# Fitting a nanobody to a helical phage protein

How do you grip a surface where oily and polar side chains sit side by side? This site on a phage protein from Eubacteriales is built from helices that mix methionine, leucine and isoleucine with glutamine and asparagine. A binder has to cover the greasy groups without stranding amides that need hydrogen bonds.

Every structure and outcome here is predicted, and none comes from a measurement.

The target sequence: MNGMELIMKLQKKMQDPAFAEKFSRLANEISGIPGLQQEVMRISQISNERDREKALDRLPSKVKKSVTEMMKLLA

The starting nanobody: EVQLVESGGGLVQPGRSLTLSCAASGFISRYNFLGWYRQAPGKQRELVAAIIDTEPLYADSVKGRFTISRDNAKNSIYLQMNSLRPEDTALYYCAAKKGVFTPPEYWGQGTQVTVSS

In silico complex, binder last:
Amino acid sequence: MNGMELIMKLQKKMQDPAFAEKFSRLANEISGIPGLQQEVMRISQISNERDREKALDRLPSKVKKSVTEMMKLLA
Amino acid sequence: EVQLVESGGGLVQPGRSLTLSCAASGFISRYNFLGWYRQAPGKQRELVAAIIDTEPLYADSVKGRFTISRDNAKNSIYLQMNSLRPEDTALYYCAAKKGVFTPPEYWGQGTQVTVSS
Repeated sequence: MNGMELIMKLQKKMQDPAFAEKFSRLANEISGIPGLQQEVMRISQISNERDREKALDRLPSKVKKSVTEMMKLLA
Repeated sequence: EVQLVESGGGLVQPGRSLTLSCAASGFISRYNFLGWYRQAPGKQRELVAAIIDTEPLYADSVKGRFTISRDNAKNSIYLQMNSLRPEDTALYYCAAKKGVFTPPEYWGQGTQVTVSS
């Protein structure tokens, strides 16, 4: 799934108010960290689950939990 | 909060060019996602082009024909549309978000682009 497909999938999911509230809270936790949104987009495009998990493990510990949950919501 | 106003739409013949502008009331440098969307009658709104941090991203249907840019000093976002086709006919919106994963916090009212012979 490329970056445009990811953004459009997210936009469709955000039409659900419950999803929108949960996802927006997580996204706001990472919004002020330079370069992180690009890294999250890259991670979301990794098709191999083991490689994706390794990439998540390399994130700063303070955001790893939030990003991991964001990935699960986008699945 | 930022307010966005689109302009530059119009009726043009196929093959012609248009430049859309999006004027912002606040500093666009504070936003890590700046994008152009379009919506044709009877279709869902689609992302056409975006700047994510400093990197542009384009829909396959417009790649090579459209160019997104920003001018932080003028608080403006632009969409250069070359080689326009009838299927580019749509209402075009600009959007600014804190990041790619937040909902569009701020939208313009849209500017109509009509490509017809």

Residues are numbered sequentially along each chain, not by an antibody scheme. In the starting model, all three of the nanobody's binding loops (CDR1, CDR2 and CDR3) meet the target, as do its framework residues Y37 and L47. Each mutant is built from the running best and compared with it.

## CDR2 and the approach to CDR3

What happens when CDR2 takes both I52L and L57Y? The pair is disfavored by the calculation. Binder I52 starts against target Q37, Q38 and M41, with a backbone hydrogen bond to Q38, while binder L57 rests on target G3 and M4. The mutant cannot be placed reliably, so its contacts offer no explanation.

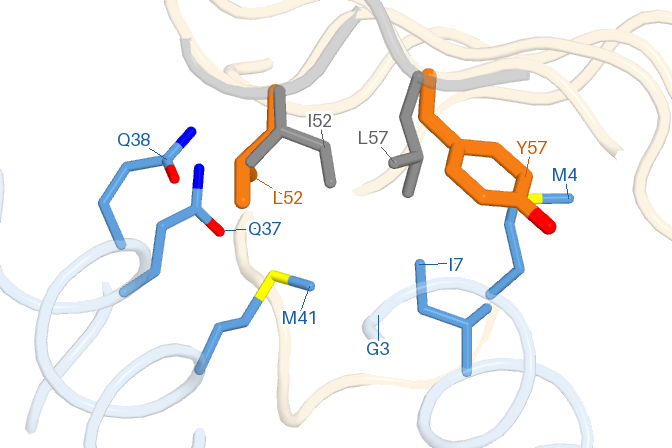
I52L and L57Y in superimposed models near target G3, M4, Q38 and M41, with old side chains gray, new ones orange and target residues blue. Each close-up shows one of several predicted models, with close polar atoms joined by dashes; the description keeps to bonds found in a majority of the models.

What if I52L is paired with G99N in CDR3? The modelled interface is about as good as before, and the starting design stays. Binder L52 keeps only target M41, while binder N99 leans on target Q37 and hydrogen-bonds to the backbone of target A27. The loss and the gain may cancel.

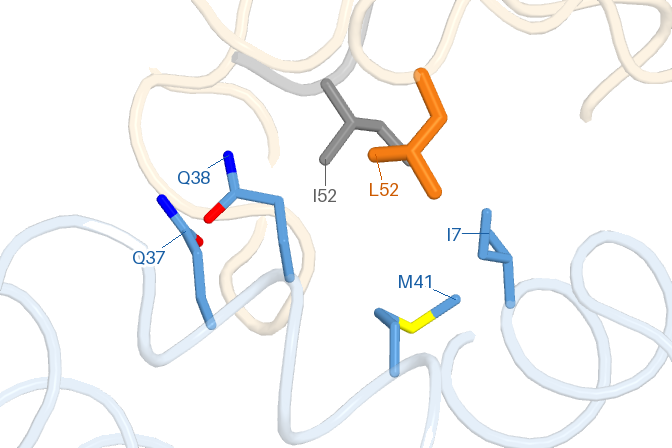
I52L beside target I7, Q37, Q38 and M41.

How does G99K fare? It is predicted to destabilize the complex. The binder's glycine only grazes target Q37, and the lysine mutant has no trustworthy binding geometry. A long, charged side chain may be harder to accommodate here than asparagine.

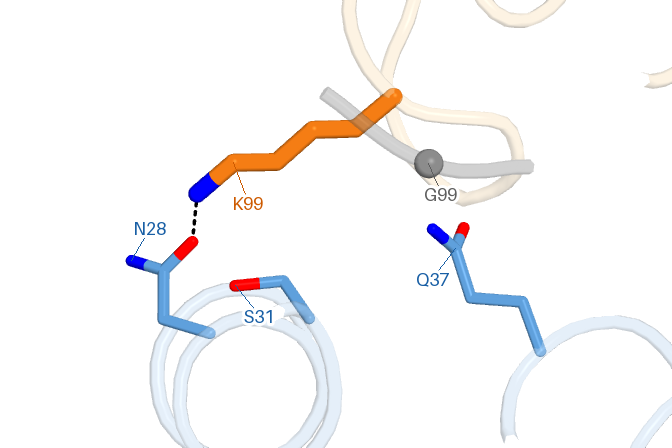
G99K near target N28, S31 and Q37.

What does L57Y do alone? The modelled interface deteriorates, so this edit needs no help from I52L to do harm. Leucine's fit against target G3 and M4 gives way to an uncertain placement. A glycine lets neighbors come close to a helix, and a tyrosine ring may be too bulky for that approach.

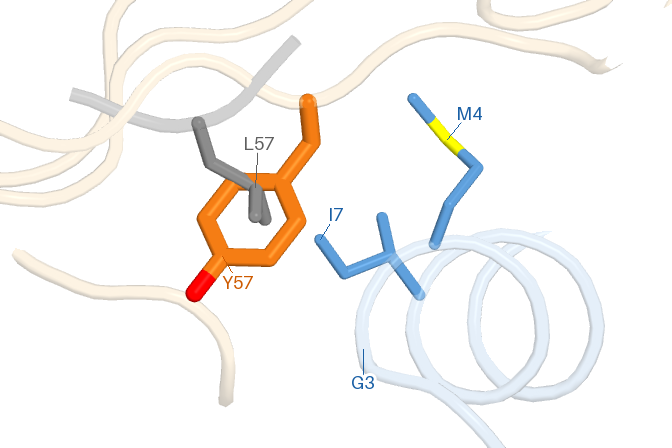
L57Y beside target G3, M4 and I7.

What about two charges in CDR2, L57D and Y58K? The calculation disfavors them. Binder L57 covers target G3 and M4, and binder Y58 just brushes M4, but their replacements cannot be located with confidence. Aspartate is probably a poor partner for this nonpolar patch, though either edit could be responsible.

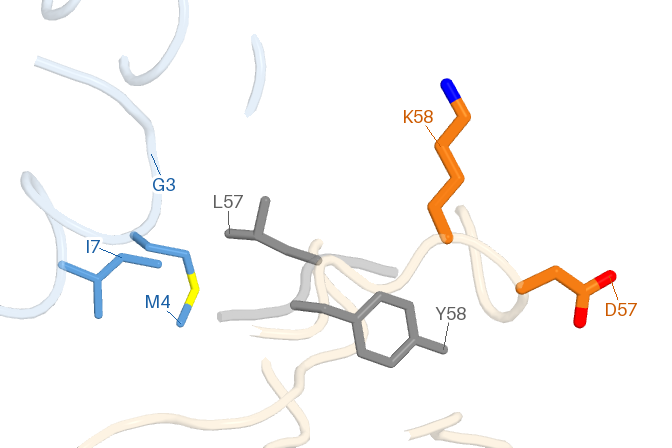
L57D and Y58K in superimposed models, with target G3, M4 and I7.

How does a purely hydrophobic ring, L57F, compare? It too is predicted to destabilize the complex, and no dependable arrangement replaces leucine's contact with target G3 and M4. Since phenylalanine lacks tyrosine's hydroxyl, size or shape is the likelier problem for both rings.

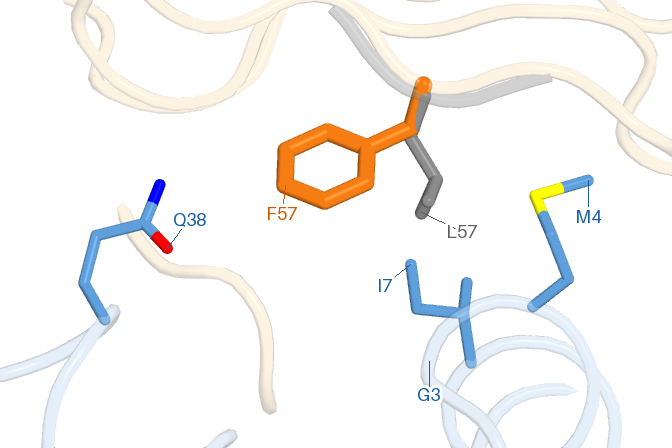
L57F in superimposed models, with target G3, M4, I7 and Q38.

## The loop backbones and the edge of CDR3

What comes of combining E55P in CDR2 with P103G in CDR3? The modelled interface improves greatly, and this mutant becomes the running best. Binder E55 hardly reached target Q38, and binder P103 lay against target M14 and S24. Neither replacement keeps a steady contact, but binder N32 gains a hydrogen bond to target Q38, and binder I52 now reaches target I7.

Proline restricts a backbone and glycine frees it, so the loops may be settling into a better fit. The credit cannot be divided between the two edits.

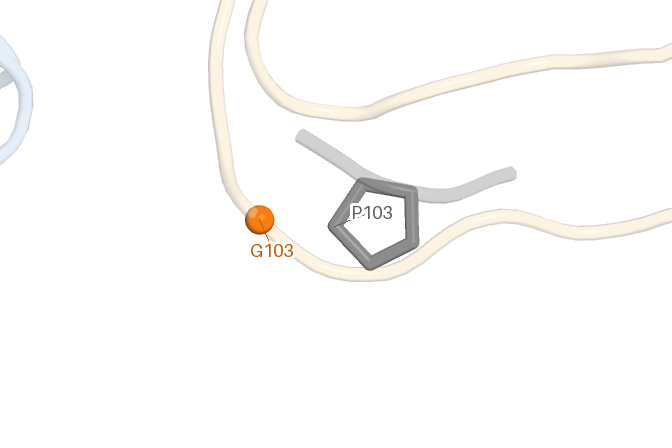
P103G in superimposed models, with no target residue close enough to draw.

What is the effect of L57I with T102K? They are strongly disfavored by the calculation. Binder I57 still covers target G3 and M4. Binder K102 keeps threonine's contact with target S24, but trades target A27 for packing and a hydrogen bond with N28. These contacts do not explain so large a penalty, and neither edit is tested alone.

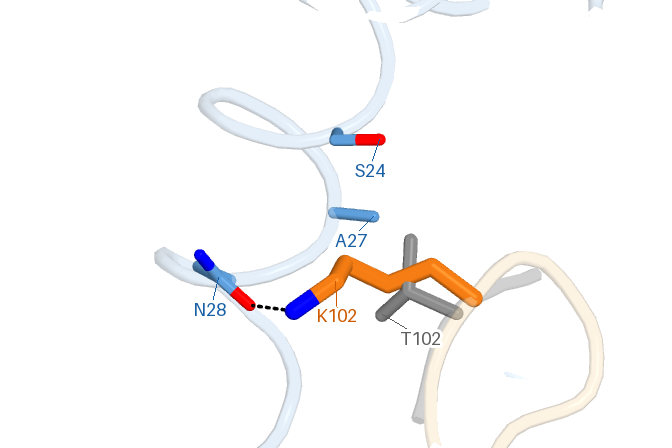
T102K beside target S24, A27 and N28.

What does K98P do within CDR3? It is predicted to stabilize the complex and is carried forward. Neither residue has a lasting contact with the target, but the neighbors change. Binder V100 picks up target Q38, binder F101 makes a backbone hydrogen bond to target Q37, and binder T102 meets target N28, although binder F33 leaves target I7. Proline plausibly holds the loop in a shape that suits the site.

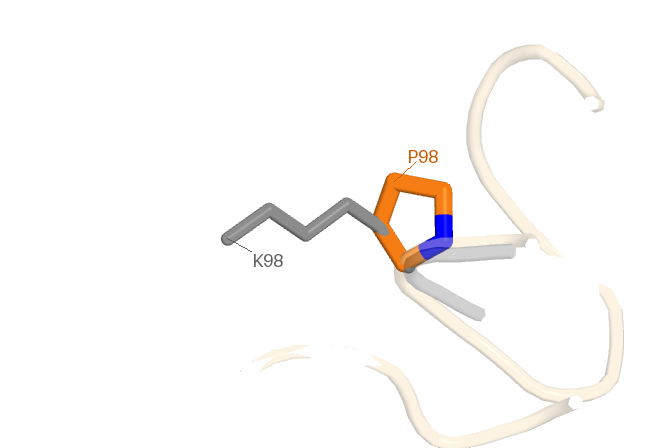
K98P, with no target residue near enough to show.

## The hydrophobic pocket and its glutamine neighbors

How does the complex respond to F101L? The modelled interface deteriorates sharply. Binder F101 nestles among target L10, F23, Q37, V40, M41 and M70. Leucine keeps the rest of these, and the backbone hydrogen bond, but falls short of M70. Despite some new packing elsewhere, binder T102 also loses target N28 and its hydrogen bond to target Q37. The smaller side chain probably underfills the pocket.

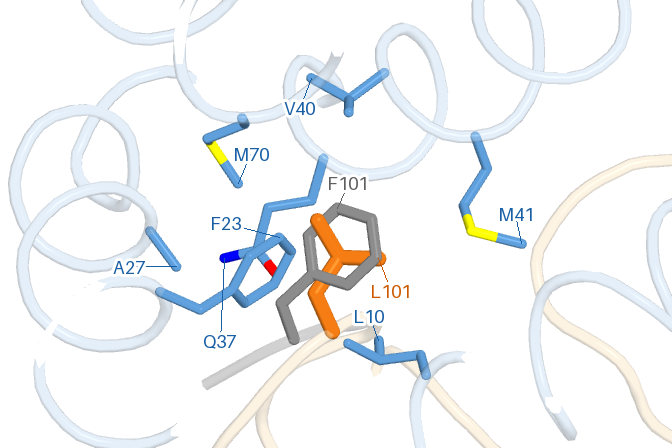
F101L among target L10, F23, V40, M41 and M70.

And Y58I together with F101W? This pair is predicted to destabilize the complex greatly. Binder position 58 remains at the fringe of target M4. Tryptophan reaches the same residues as phenylalanine but loses the backbone hydrogen bond to target Q37, while binder V100 and T102 shed contacts. The larger ring may push the loop outward. Binder D60 also comes close to the like-charged target E5, so the ring cannot take all the blame.

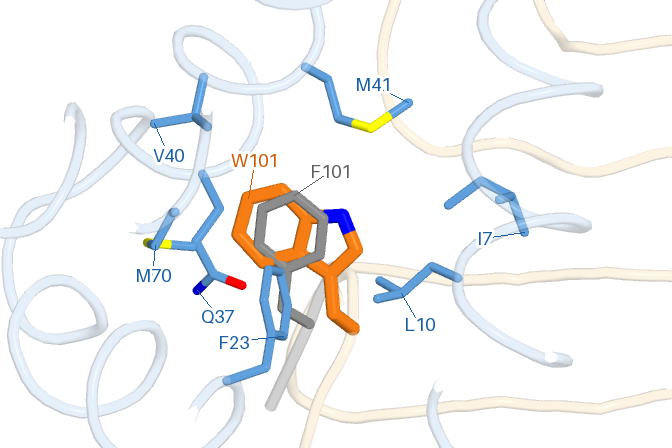
F101W among target L10, F23, Q37, M41 and M70.

What follows from lengthening a CDR1 amide with N32Q? The edit is favored by the calculation and joins the running best. Binder N32 touched and hydrogen-bonded to target Q38, whereas Q32 only skims target Q37 and Q38. Binder T102 gains target S31, which may reflect a small shift in seating, but the contacts do not clearly account for the benefit.

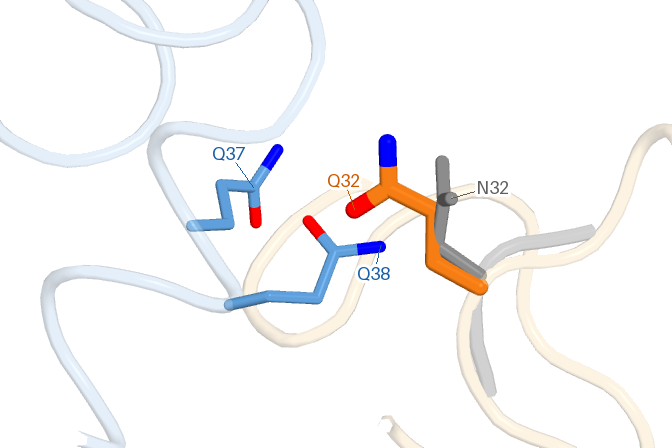
N32Q beside target Q37 and Q38.

How do I52L and G99N behave in this new background? Now the calculation strongly disfavors them. Binder L52 keeps target I7 but loses M41. Binder N99 and Q32 both form hydrogen bonds to target Q37, while binder F101 loses its backbone bond to that residue and binder V100 loses its packing against target Q37 and Q38. The new bonds may displace a better arrangement, which could be why a once neutral pair becomes costly.

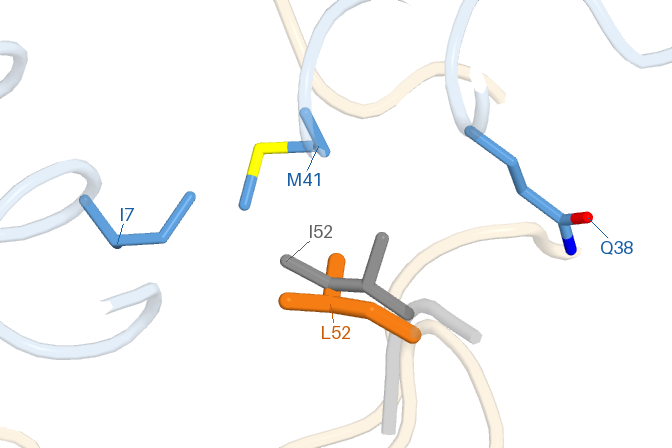
I52L near target I7, Q38 and M41.

What difference does one hydroxyl make in F101Y? The predicted result is a large destabilization of the complex. Phenylalanine's well-defined seat is replaced by a model too uncertain to read. The pocket's largely nonpolar lining probably offers a buried hydroxyl little in return for the water it gives up.

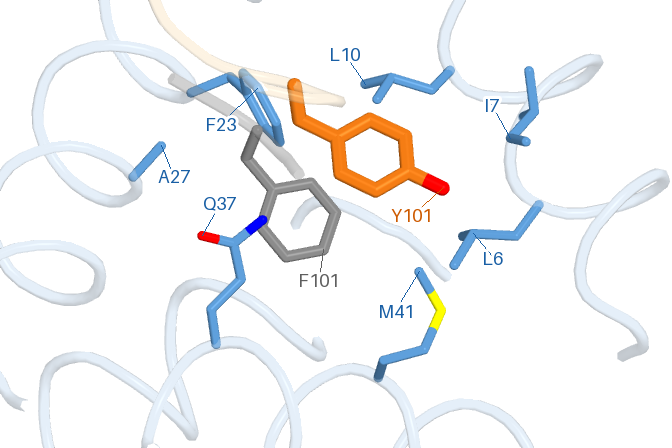
F101Y with target L6, L10, F23, Q37 and M41.

## The flanks of the site and the tip of CDR3

Where does Y58R lead? The modelled interface deteriorates. Arginine, like tyrosine, scarcely touches target M4, but binder D60 ends up near target E5, as it did in the mutant carrying Y58I. Tyrosine may help keep these negative charges apart.

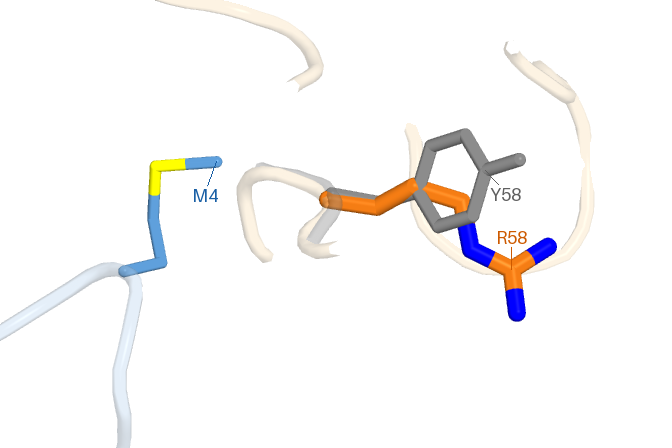
Y58R next to target M4.

What do I52P and T102Y do together? They are heavily disfavored by the calculation. Binder P52 retains target I7 and M41. Binder Y102 retains target A27 and S31, but loses threonine's contact with N28 and its hydrogen bond to Q37. Binder F101 also loses its backbone bond to target Q37, although CDR1 gains contacts. The bulky ring may disturb CDR3, and the proline could contribute too.

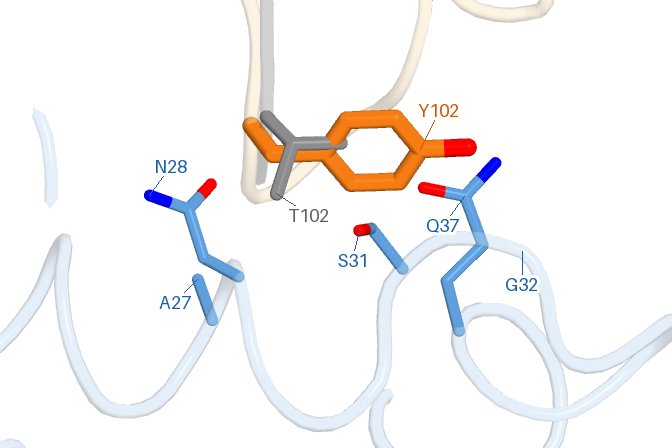
T102Y beside target A27, N28, S31 and Q37.

What happens with a small polar side chain, V100S? The edit is predicted to destabilize the complex severely. Binder V100 lies against target Q37, Q38 and M41 and makes a backbone hydrogen bond to Q37. The serine mutant has no reliable placement, perhaps because valine's nonpolar bulk is missing.

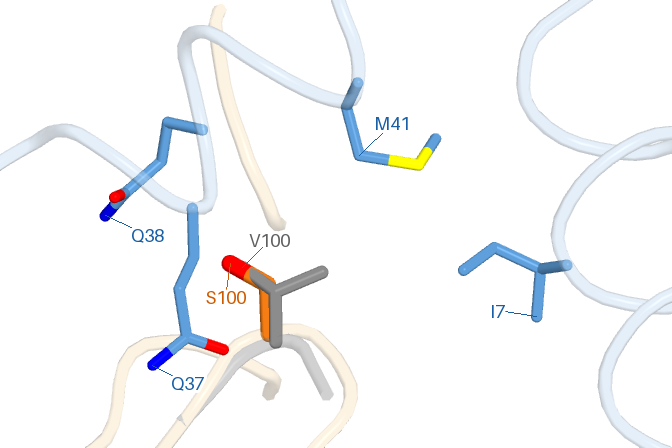
V100S in superimposed models, with target I7, Q37, Q38 and M41.

And with a longer one, V100Q? The modelled interface again deteriorates greatly, with no clear geometry to compare against valine's contacts. Both a short and a long polar residue do badly, which suggests that valine's compact, greasy branch matters beside target M41.

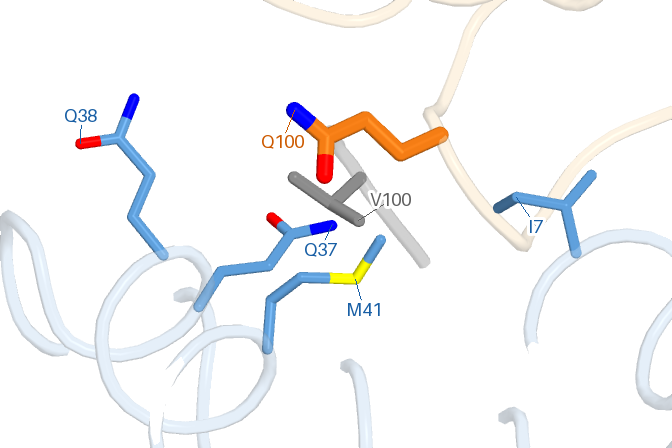
V100Q near target I7, Q37, Q38 and M41.

## The interface as a whole

The best design carries N32Q, E55P, K98P and P103G, and the calculation strongly favors it over the start.

Its sequence: EVQLVESGGGLVQPGRSLTLSCAASGFISRYQFLGWYRQAPGKQRELVAAIIDTPPLYADSVKGRFTISRDNAKNSIYLQMNSLRPEDTALYYCAAKPGVFTGPEYWGQGTQVTVSS

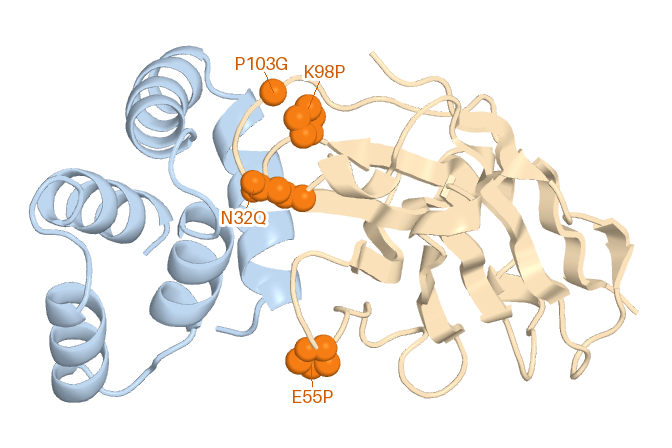
The final complex, with the target pale blue, the binder pale orange and side chains that differ from the start as orange spheres.

In this confidently modelled complex, CDR3 forms the center of the interface. The predictions favor phenylalanine at binder position 101, reaching target M70, with valine at 100 against target M41 and a small, polar threonine at 102 beside target A27, N28 and S31. All three hydrogen-bond to target Q37, the first two through backbone.

Around them, the favored design uses aliphatic side chains at binder L47, I52 and L57 to cover target G3, M4, I7 and M41. Binder Y37 hydrogen-bonds to target Q11, and binder D53 rests against target Q38.

The predictions argue against rings at binder position 57, lysine at 99, polar residues at 100, leucine or tyrosine at 101, and replacements at 58 that bring binder D60 toward target E5. They favor keeping the central side chains and adjusting the loops around them, with glutamine at 32, proline at 98, and proline at 55 paired with glycine at 103.